How does a protein grip a surface where charged side chains, many of them acidic, lie among small nonpolar ones? Burying a charge costs energy unless a partner replaces the water around it, while nonpolar patches call for a close fit. That is the problem a nanobody faces on this TetR family regulatory protein from Actinomycetes. Every structure and binding effect here is computed, not measured.

The target: MATTRGSRRPTAEERRDQVLEVGISVFAEFGYHATKTADIAKRAGISQPYIYALFDDKKALFLACLQRSREQIRDAFAAAWTPRDTPEETLAVLGRTYRGLLGDTDARRLQMQGYAASADPEIREFMRRGFMEVSDMLRERTGADHATVARFMAAGNLLNLGAVLDLPSEYIDMVF

The starting nanobody: EVQLVESGGGLVQAGGSLRLSCVASGIGKLSKGMAWYRQPPGNERDWVATISYSKGFYADSVKGRFTVSRDNAKNTLYLQMNSLEPEDTATYYCWDVKRKIWGQGTLVTVSS

In silico complex, binder last:
């Protein structure tokens, strides 16, 4: 039977996207270990067994949420750069772009939850790989040396802390 | 292959609104990451907004006035522009982040 708005049922892909959006918020709030997939299912308006039709287990869902959030950062950075920017101009634009992402507090907090769960070797490796991918992308796209990119990454992580701790705006404004 | 086609530009009074559209022609689907840029007359192309899946990100100059969105069923990217100012006058381009292709552009002129 057709649903109301849109006159069709969501596809499995659309349901997966819905679960990931809700999952990001729930994992951001409670962390990997304390989150129950039943709570994600309830908030997403689906049954818990349906989550396991989409994801093998809670870890798979958590990593998919982290991956979704990471792709959003990469998309924002890729869109902000143009071929005519110098390395310095490109990093400045990317820094301003990243400041624009700080309003997505759930995504920033989820990132912290990923670091906090790094005692699990699989989560640790996933987080390590993602960190290095961003660093490599920045070096490749900007031409900046390793030290410059490392300082940019450090500044970005300080902005993450500022966002999740709700630090005063004047402190955050000093970073870039 | 895949071409991006913008539409919805035109002449509008300051304070007015416009909605731009960008569709992919041919067989391909829009990428999950899409962006809007604008090129004011005589100036370089500036970033306006990015959408990744359903999450929008905005340049400071347009926050609160512009909204980027997508309709996957129609394979269309949108830019809703409200409270337009003369400084918003530019040719607006969509950009497919993964494919690295530009659309043709659509002109928006905001008169004072």
């Amino acid at each position: 039977m057709a649903t109301t708005r849109g006159s069709r049922r969501p596809t499995a892909e659309e349901r997966r996207d819905q679960v990931l959006e809700v999952g990001i918020s729930v994992f951001a709030e409670f962390g990997y270990h304390a989150t129950k997939t039943a709570d994600i299912a309830k908030r997403a308006g689906i049954s818990q067994p349906y989550i396991y039709a989409l994801f093998d287990d809670k870890k798979a869902l958590f990593l998919a949420c982290l991956q979704r959030s990471r792709e959003q950062i990469r998309d924002a950075f890729a869109a902000a750069w143009t071929p005519r920017d110098t390395p310095e101009e490109t990093l400045a634009v990317l820094g301003r772009t990243y400041r624009g992402l700080l309003g997505d507090t759930d995504a920033r907090r989820l990132q912290m939850q990923g670091y906090a769960a790094s005692a699990d070797p699989e989560i640790r490796e996933f987080m390590r790989r993602g960190f290095m991918e961003v660093s490599d992308m920045l070096r490749e796209r900007t031409g900046a040396d390793h030290a410059t990119v490392a300082r940019f990454m450090a500044a970005g992580n300080l902005l993450n802390l500022g966002a999740v701790l709700d630090l005063p705006s004047e402190y955050i404004d000093m970073v870039f | 292959e895949v071409q991006l086609v913008e539409s919805g530009g035109g002449l509008v009074q300051a304070g007015g609104s416009l909605r731009l559209s960008c569709v992919a022609s041919g067989i391909g689907k829009l990428s999950k990451g899409m962006a809007w840029y604008r090129q004011p007359p005589g100036n370089e192309r500036d970033w306006v907004a990015t959408i990744s899946y359903s999450k929008g990100f905005y340049a400071d100059s347009v926050k609160g006035r512009f909204t980027v969105s997508r309709d996957n069923a129609k394979n269309t990217l949108y830019l809703q522009m409200n409270s337009l100012e003369p400084e918003d006058t530019a040719t607006y381009y969509c950009w497919d982040v993964k494919r690295k292709i530009w659309g043709q552009g659509t002109l928006v002129t905001v008169s004072s």

Residues are numbered sequentially along each chain, not by an antibody scheme. Mutations are always in the binder, and each variant is made from the running best.

Is it correct to say that W95I, in CDR3, outperforms the starting design? The start has no reliably modelled placement, so W95 has no known partner.

Result: Correct; it is predicted to bind better and becomes the running best. I95 makes no lasting contact with the target, so the benefit may be indirect, perhaps from removing bulk.

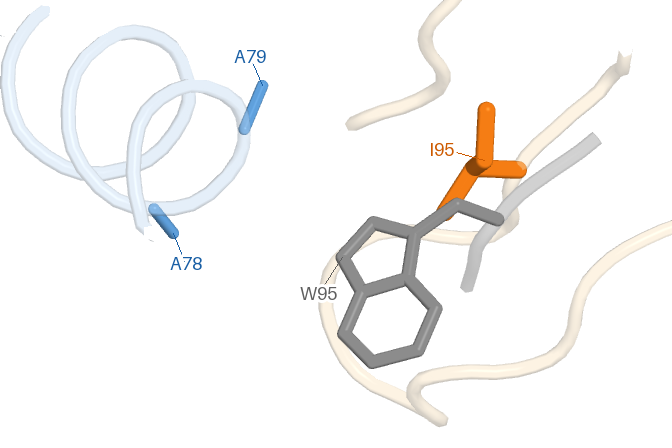
W95I near target A78 and A79, with the old side chain gray, the new one orange and target residues blue. The close-ups each come from a single predicted structure, whose polar contacts are dashed; the text follows the consensus of the predictions, so the two can differ.

Does K55Y, in CDR2, weaken or strengthen the grip? The lysine lies against target Q72 and D104, forming a salt bridge with the latter.

Result: It weakens the predicted grip, and the binder's placement becomes uncertain. This particular design may depend on that charge pair.

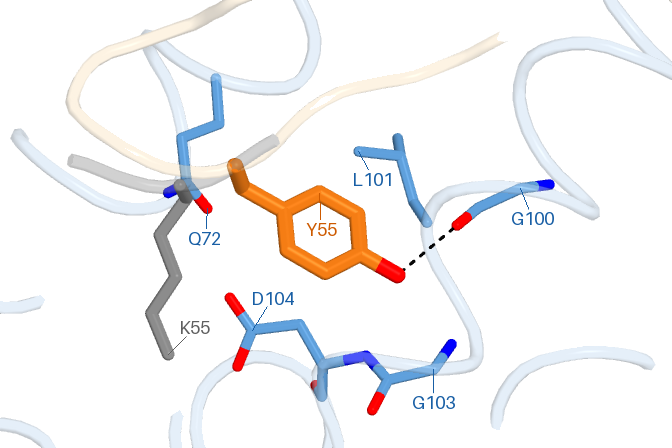
K55Y with target Q72, G100, L101, G103 and D104.

Does the binder bind better with F57L? This CDR2 ring rests on target Q72, A76 and L101.

Result: No, the prediction is far worse, with no dependable pose. Leucine is also nonpolar, but probably cannot cover the patch as a broad, flat ring does.

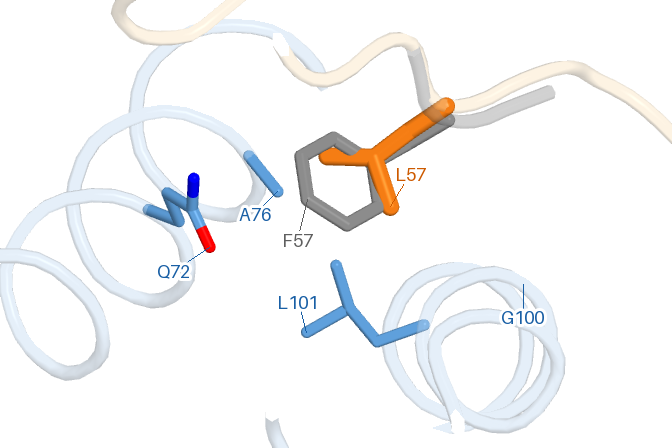
F57L with target Q72, A76, G100 and L101.

Does S54V outperform the running best? This CDR2 serine hydrogen-bonds to target E21.

Result: It falls far short in the prediction, and the complex is unresolved. Valine removes the hydroxyl and adds a branch, and either could be costly beside a carboxylate.

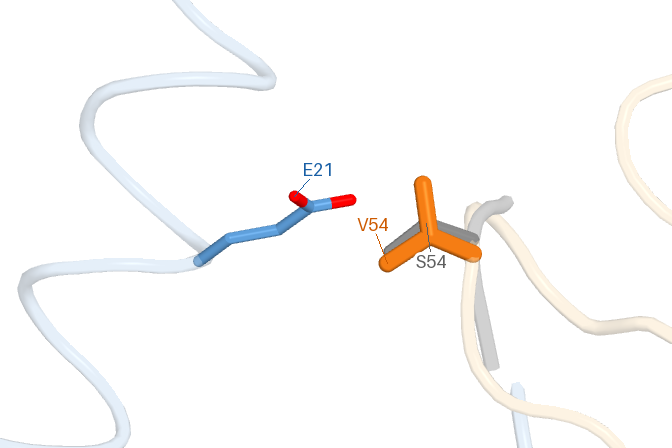
S54V overlaid on the running best's pose, with target E21.

Would Y53T loosen or tighten the hold? The CDR2 tyrosine leans on target R68 and hydrogen-bonds to E71.

Result: The modelled hold loosens greatly, leaving no trustworthy placement. Threonine has a hydroxyl too, but likely lacks the surface and reach to lie along the arginine.

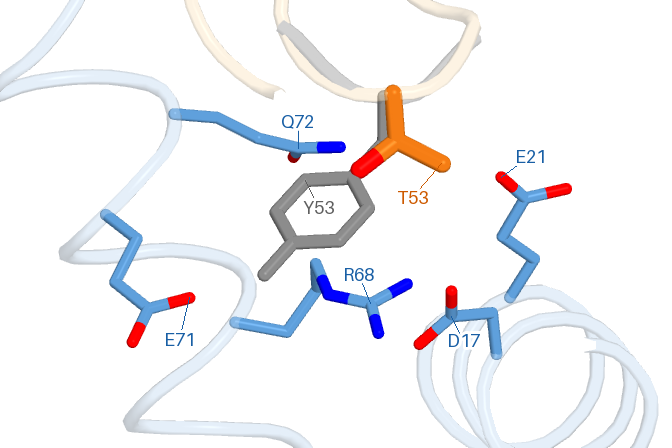
Y53T overlaid on the running best's pose, with target R68, E71 and Q72.

Is binding better with K98R? This CDR3 lysine has no consistent partner on the target.

Result: Yes, far better in the prediction, and R98 is carried forward. It forms a salt bridge with target D75, although binder W47 leaves target T97 and binder S52 loses a backbone hydrogen bond with Q72. The charge is unchanged, so the gain probably comes from arginine's reach and its flat guanidinium group, which can offer a carboxylate two hydrogen bonds.

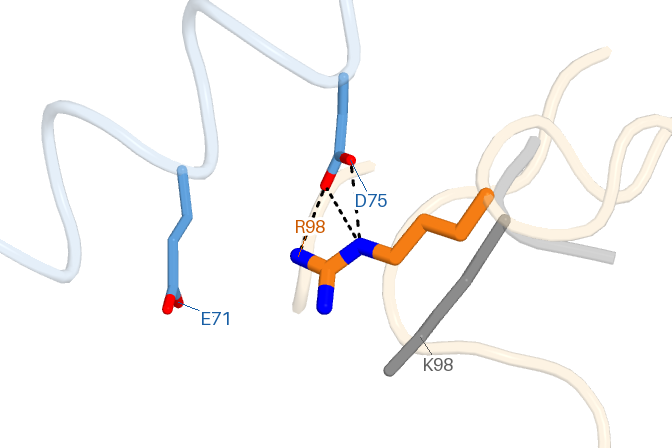
K98R with target E71 and D75.

Is it correct that S52E outperforms the running best? This CDR2 serine sits against target Q72 and D75 and hydrogen-bonds to D75.

Result: Incorrect; it is predicted to do far worse, and no clear pose emerges. A longer, negative side chain probably both crowds and repels the aspartate.

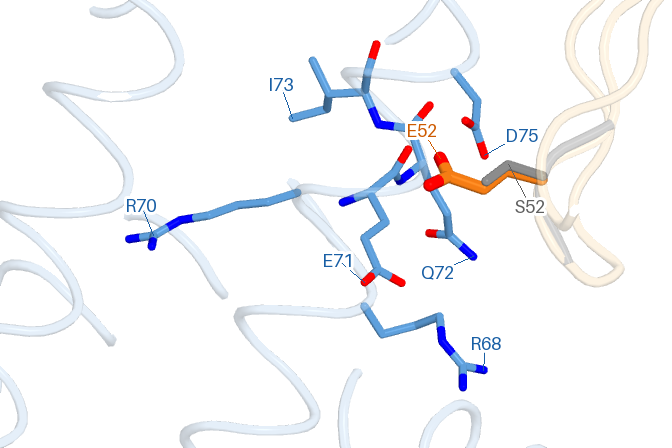
S52E overlaid on the running best's pose, with target E71, Q72 and D75.

Does G33F weaken or strengthen the grip? The glycine, in CDR1, only grazes target D75.

Result: The computed grip weakens sharply, and the docking becomes unreliable. There may be no room for a ring, or the loop may need glycine's backbone freedom.

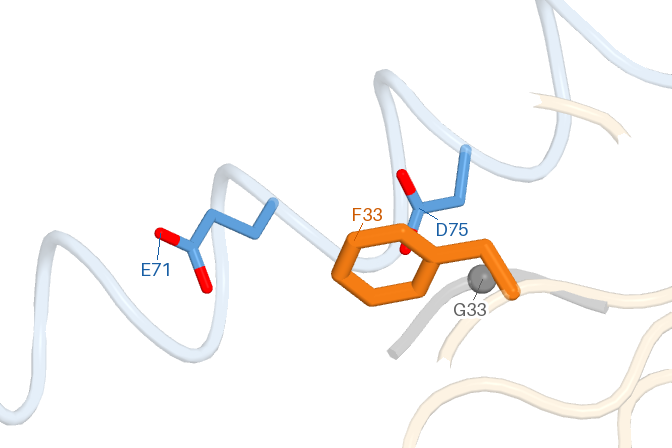
G33F with target E71 and D75.

Does the binder do better with K55N? The lysine still contacts target Q72 and pairs with D104.

Result: No, predicted binding is worse. N55 hydrogen-bonds to Q72, and salt bridges appear from binder K32 to target D17 and binder R98 to target E71. These apparently do not make up for a short side chain losing touch with D104.

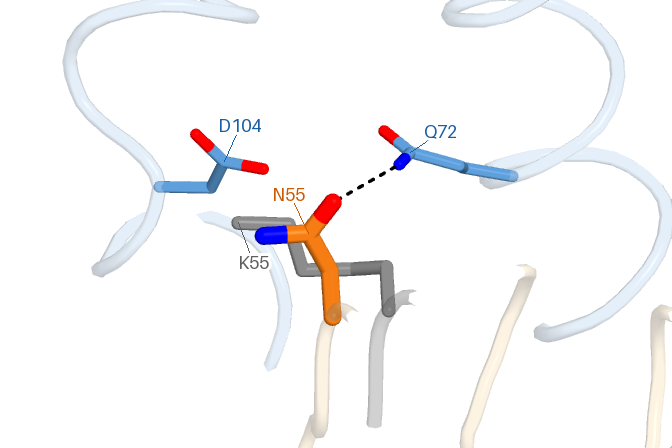
K55N with target Q72 and D104.

Can G33N outperform the running best? Again the glycine being replaced just brushes target D75.

Result: It underperforms badly in the model, without a settled pose. Since a modest polar residue fares as poorly as a large nonpolar one, space or backbone shape is the likely constraint.

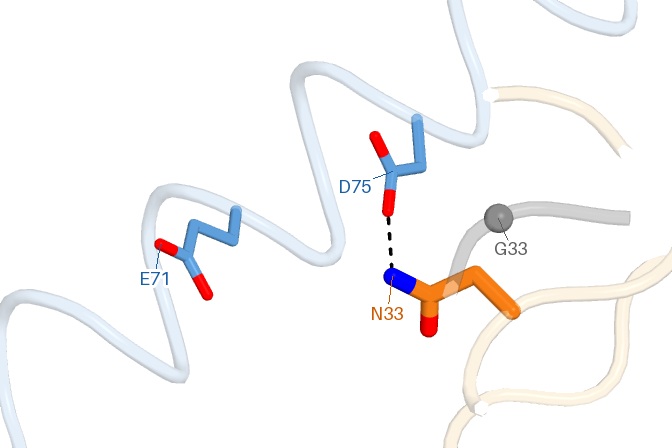
G33N with target E71 and D75.

Does S54R weaken or strengthen the hold? In the current running best, the serine makes only faint contact with target E21.

Result: It is expected to weaken it. Arginine likewise only skims E21, with no salt bridge, while binder K63 gains a hydrogen bond to the backbone of target G100. A nearby opposite charge seems of little use without suitable geometry.

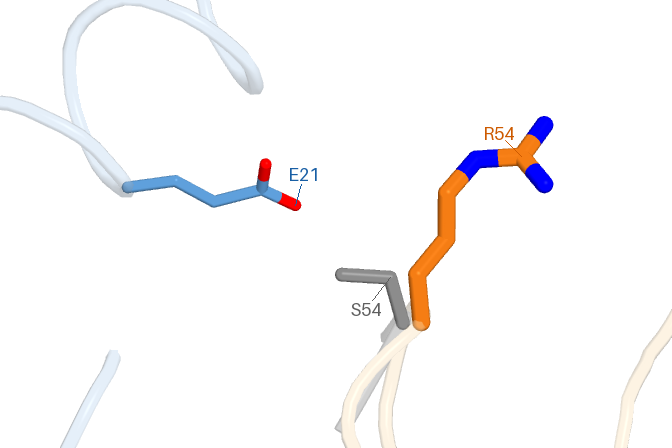
S54R with target E21.

Does the binder bind better with K55Y, now that it carries R98? The lysine's partners remain target Q72 and, through a salt bridge, D104.

Result: Yes, the prediction is better, and this becomes the running best. Y55 lies against target L101, G103 and D104 and hydrogen-bonds to the backbone of G100, G103 and D104. Binder K32 now pairs with target D17, R98 adds E71, and F57 trades Q72 for G100. Binder Y37 and Y53 lose their packing against target A79 and E71, respectively.

The same mutation hurt earlier, and only K98R separates the two backgrounds. Plausibly, R98 anchors the binder well enough for it to exchange a salt bridge for tyrosine's broader contacts.

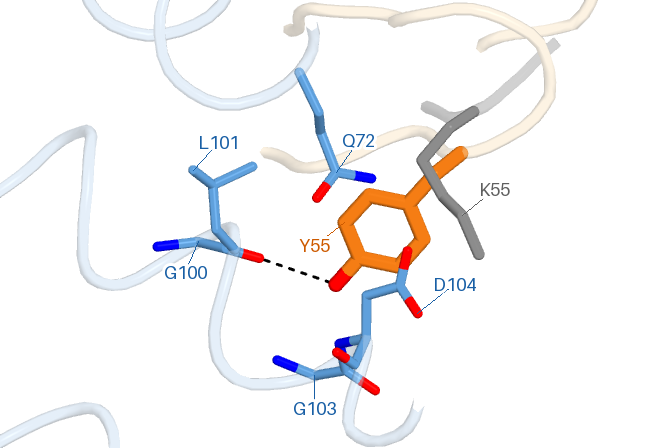
K55Y with target Q72, G100, L101, G103 and D104.

Is it correct that S54T outperforms the running best? Here the serine again hydrogen-bonds to target E21.

Result: Incorrect; it is predicted to underperform. Threonine keeps that bond, but binder R98 loses its salt bridge with target E71. The extra methyl may nudge the interface, suggesting that small size matters along with the hydroxyl.

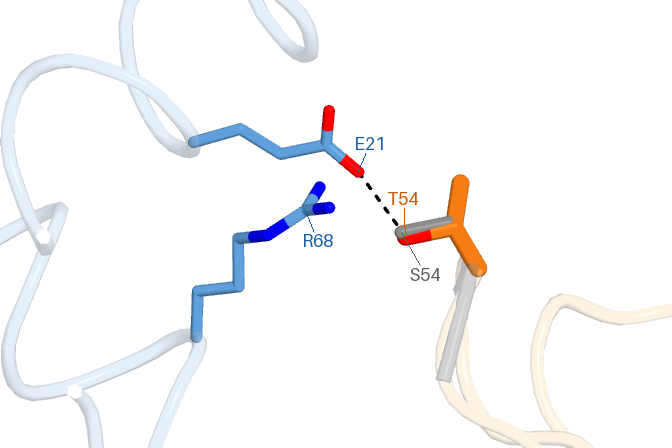
S54T with target E21 and R68.

Does Y53F weaken or strengthen the grip? The tyrosine's ring meets target R68, and it hydrogen-bonds to E71.

Result: Neither; the predicted grip is essentially unchanged, and tyrosine stays. F53 rests against both R68 and E71 without the hydrogen bond. Taken with Y53T, this points to the ring as the important part.

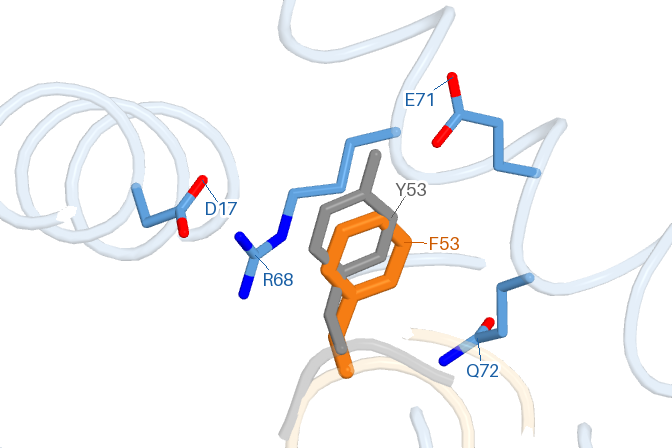
Y53F with target R68, E71 and Q72.

Is binding better with F57K? The ring now covers target A76, G100 and L101.

Result: No, it is computed to be far worse. The binder docks differently, with K57 touching target I172 and hydrogen-bonding to the backbone of L167. The original nonpolar patch probably offers a charged side chain no compensation for burial.

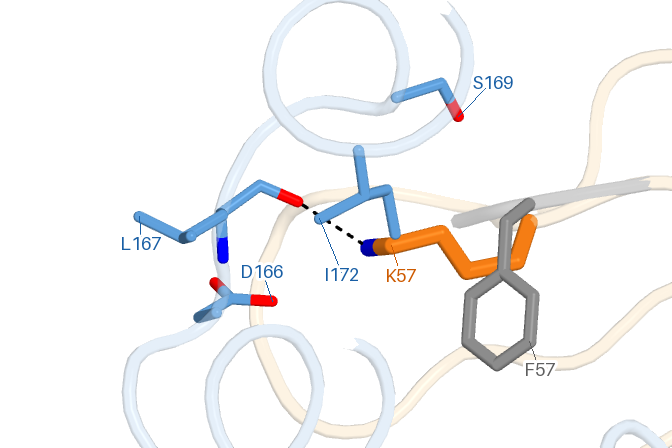
F57K in superposed binders, with target D166, L167, S169 and I172.

Does S52G outperform the running best? The serine still nestles against target Q72 and D75, hydrogen-bonded to D75.

Result: It trails far behind in the prediction. The binder shifts to another pose, where G52 has no stable contact. Losing the hydroxyl, and perhaps loosening the loop, may remove an anchor.

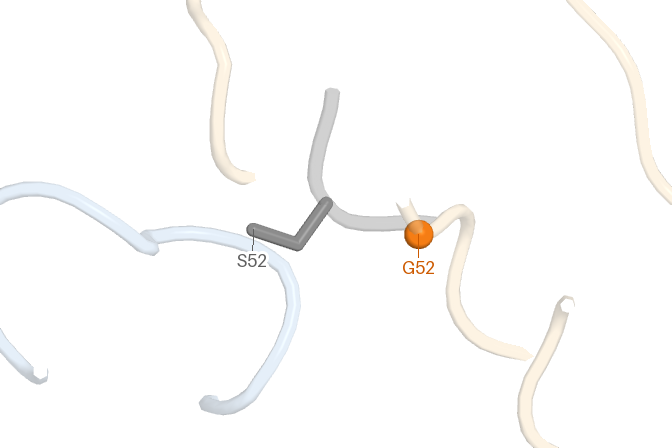
S52G in superposed binders, with no target residue near enough to draw.

Would S52T weaken or strengthen the hold? It replaces that same serine beside target Q72 and D75, keeping a hydroxyl.

Result: The predicted hold is much weaker. The binder relocates, with T52 against target T105 and A163 and hydrogen-bonded to the A163 backbone. The original niche seems too tight for even one added methyl.

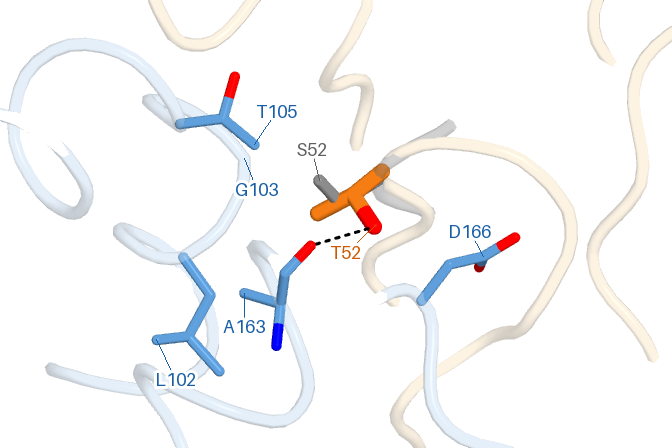
S52T in superposed binders, with target T105, A163 and D166.

Does the binder bind better with R98G? The arginine forms salt bridges with target E71 and D75.

Result: No, the prediction is far worse, and no convincing complex forms. Glycine can make neither bridge and makes the loop more flexible, which fits the idea of R98 as an anchor.

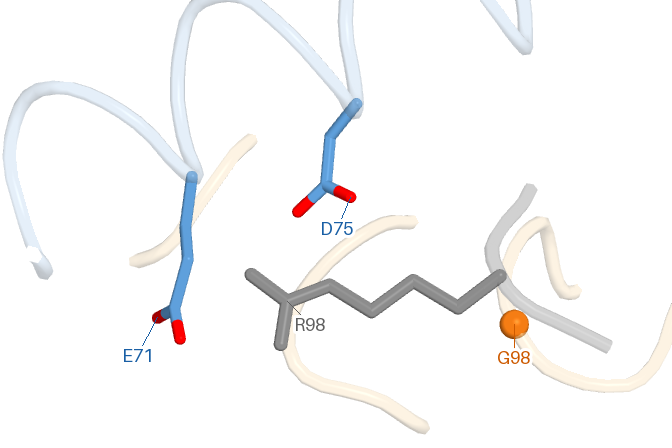
R98G with target E71 and D75.

The best design overall carries W95I, K55Y and K98R. It is predicted to bind far better than the start, with a confidently modelled interface.

Its sequence: EVQLVESGGGLVQAGGSLRLSCVASGIGKLSKGMAWYRQPPGNERDWVATISYSYGFYADSVKGRFTVSRDNAKNTLYLQMNSLEPEDTATYYCIDVRRKIWGQGTLVTVSS

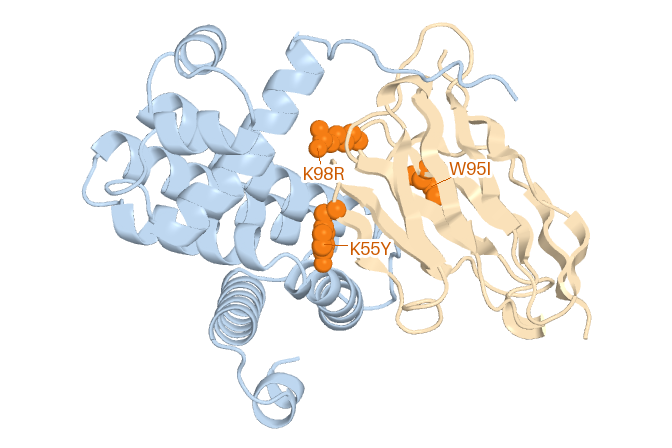
The final complex, with the target pale blue, the binder pale orange and side chains that differ from the start as orange spheres.

What, then, does this target want? The predictions favor arginine at binder position 98, bridging target E71 and D75, and small hydroxyl-bearing serines at 52 and 54, facing D75 and E21. They favor aromatic rings in CDR2: tyrosine or phenylalanine at 53 against target R68, phenylalanine at 57 over A76, G100 and L101, and, with R98 present, tyrosine at 55 along the backbone from G100 to D104. Isoleucine is preferred to tryptophan at 95, apparently indirectly.

Other modelled contacts were never tested by mutation: binder K32 pairs with target D17, Y37 hydrogen-bonds to the backbone of A79 and W81, T50 meets A79, and V97 lies against D75, A78 and A79.

The predictions disfavor giving up glycine at binder position 33, enlarging either serine, removing or acidifying the side chain at 52, dropping the ring at 53 or 57, and stripping away the arginine at 98.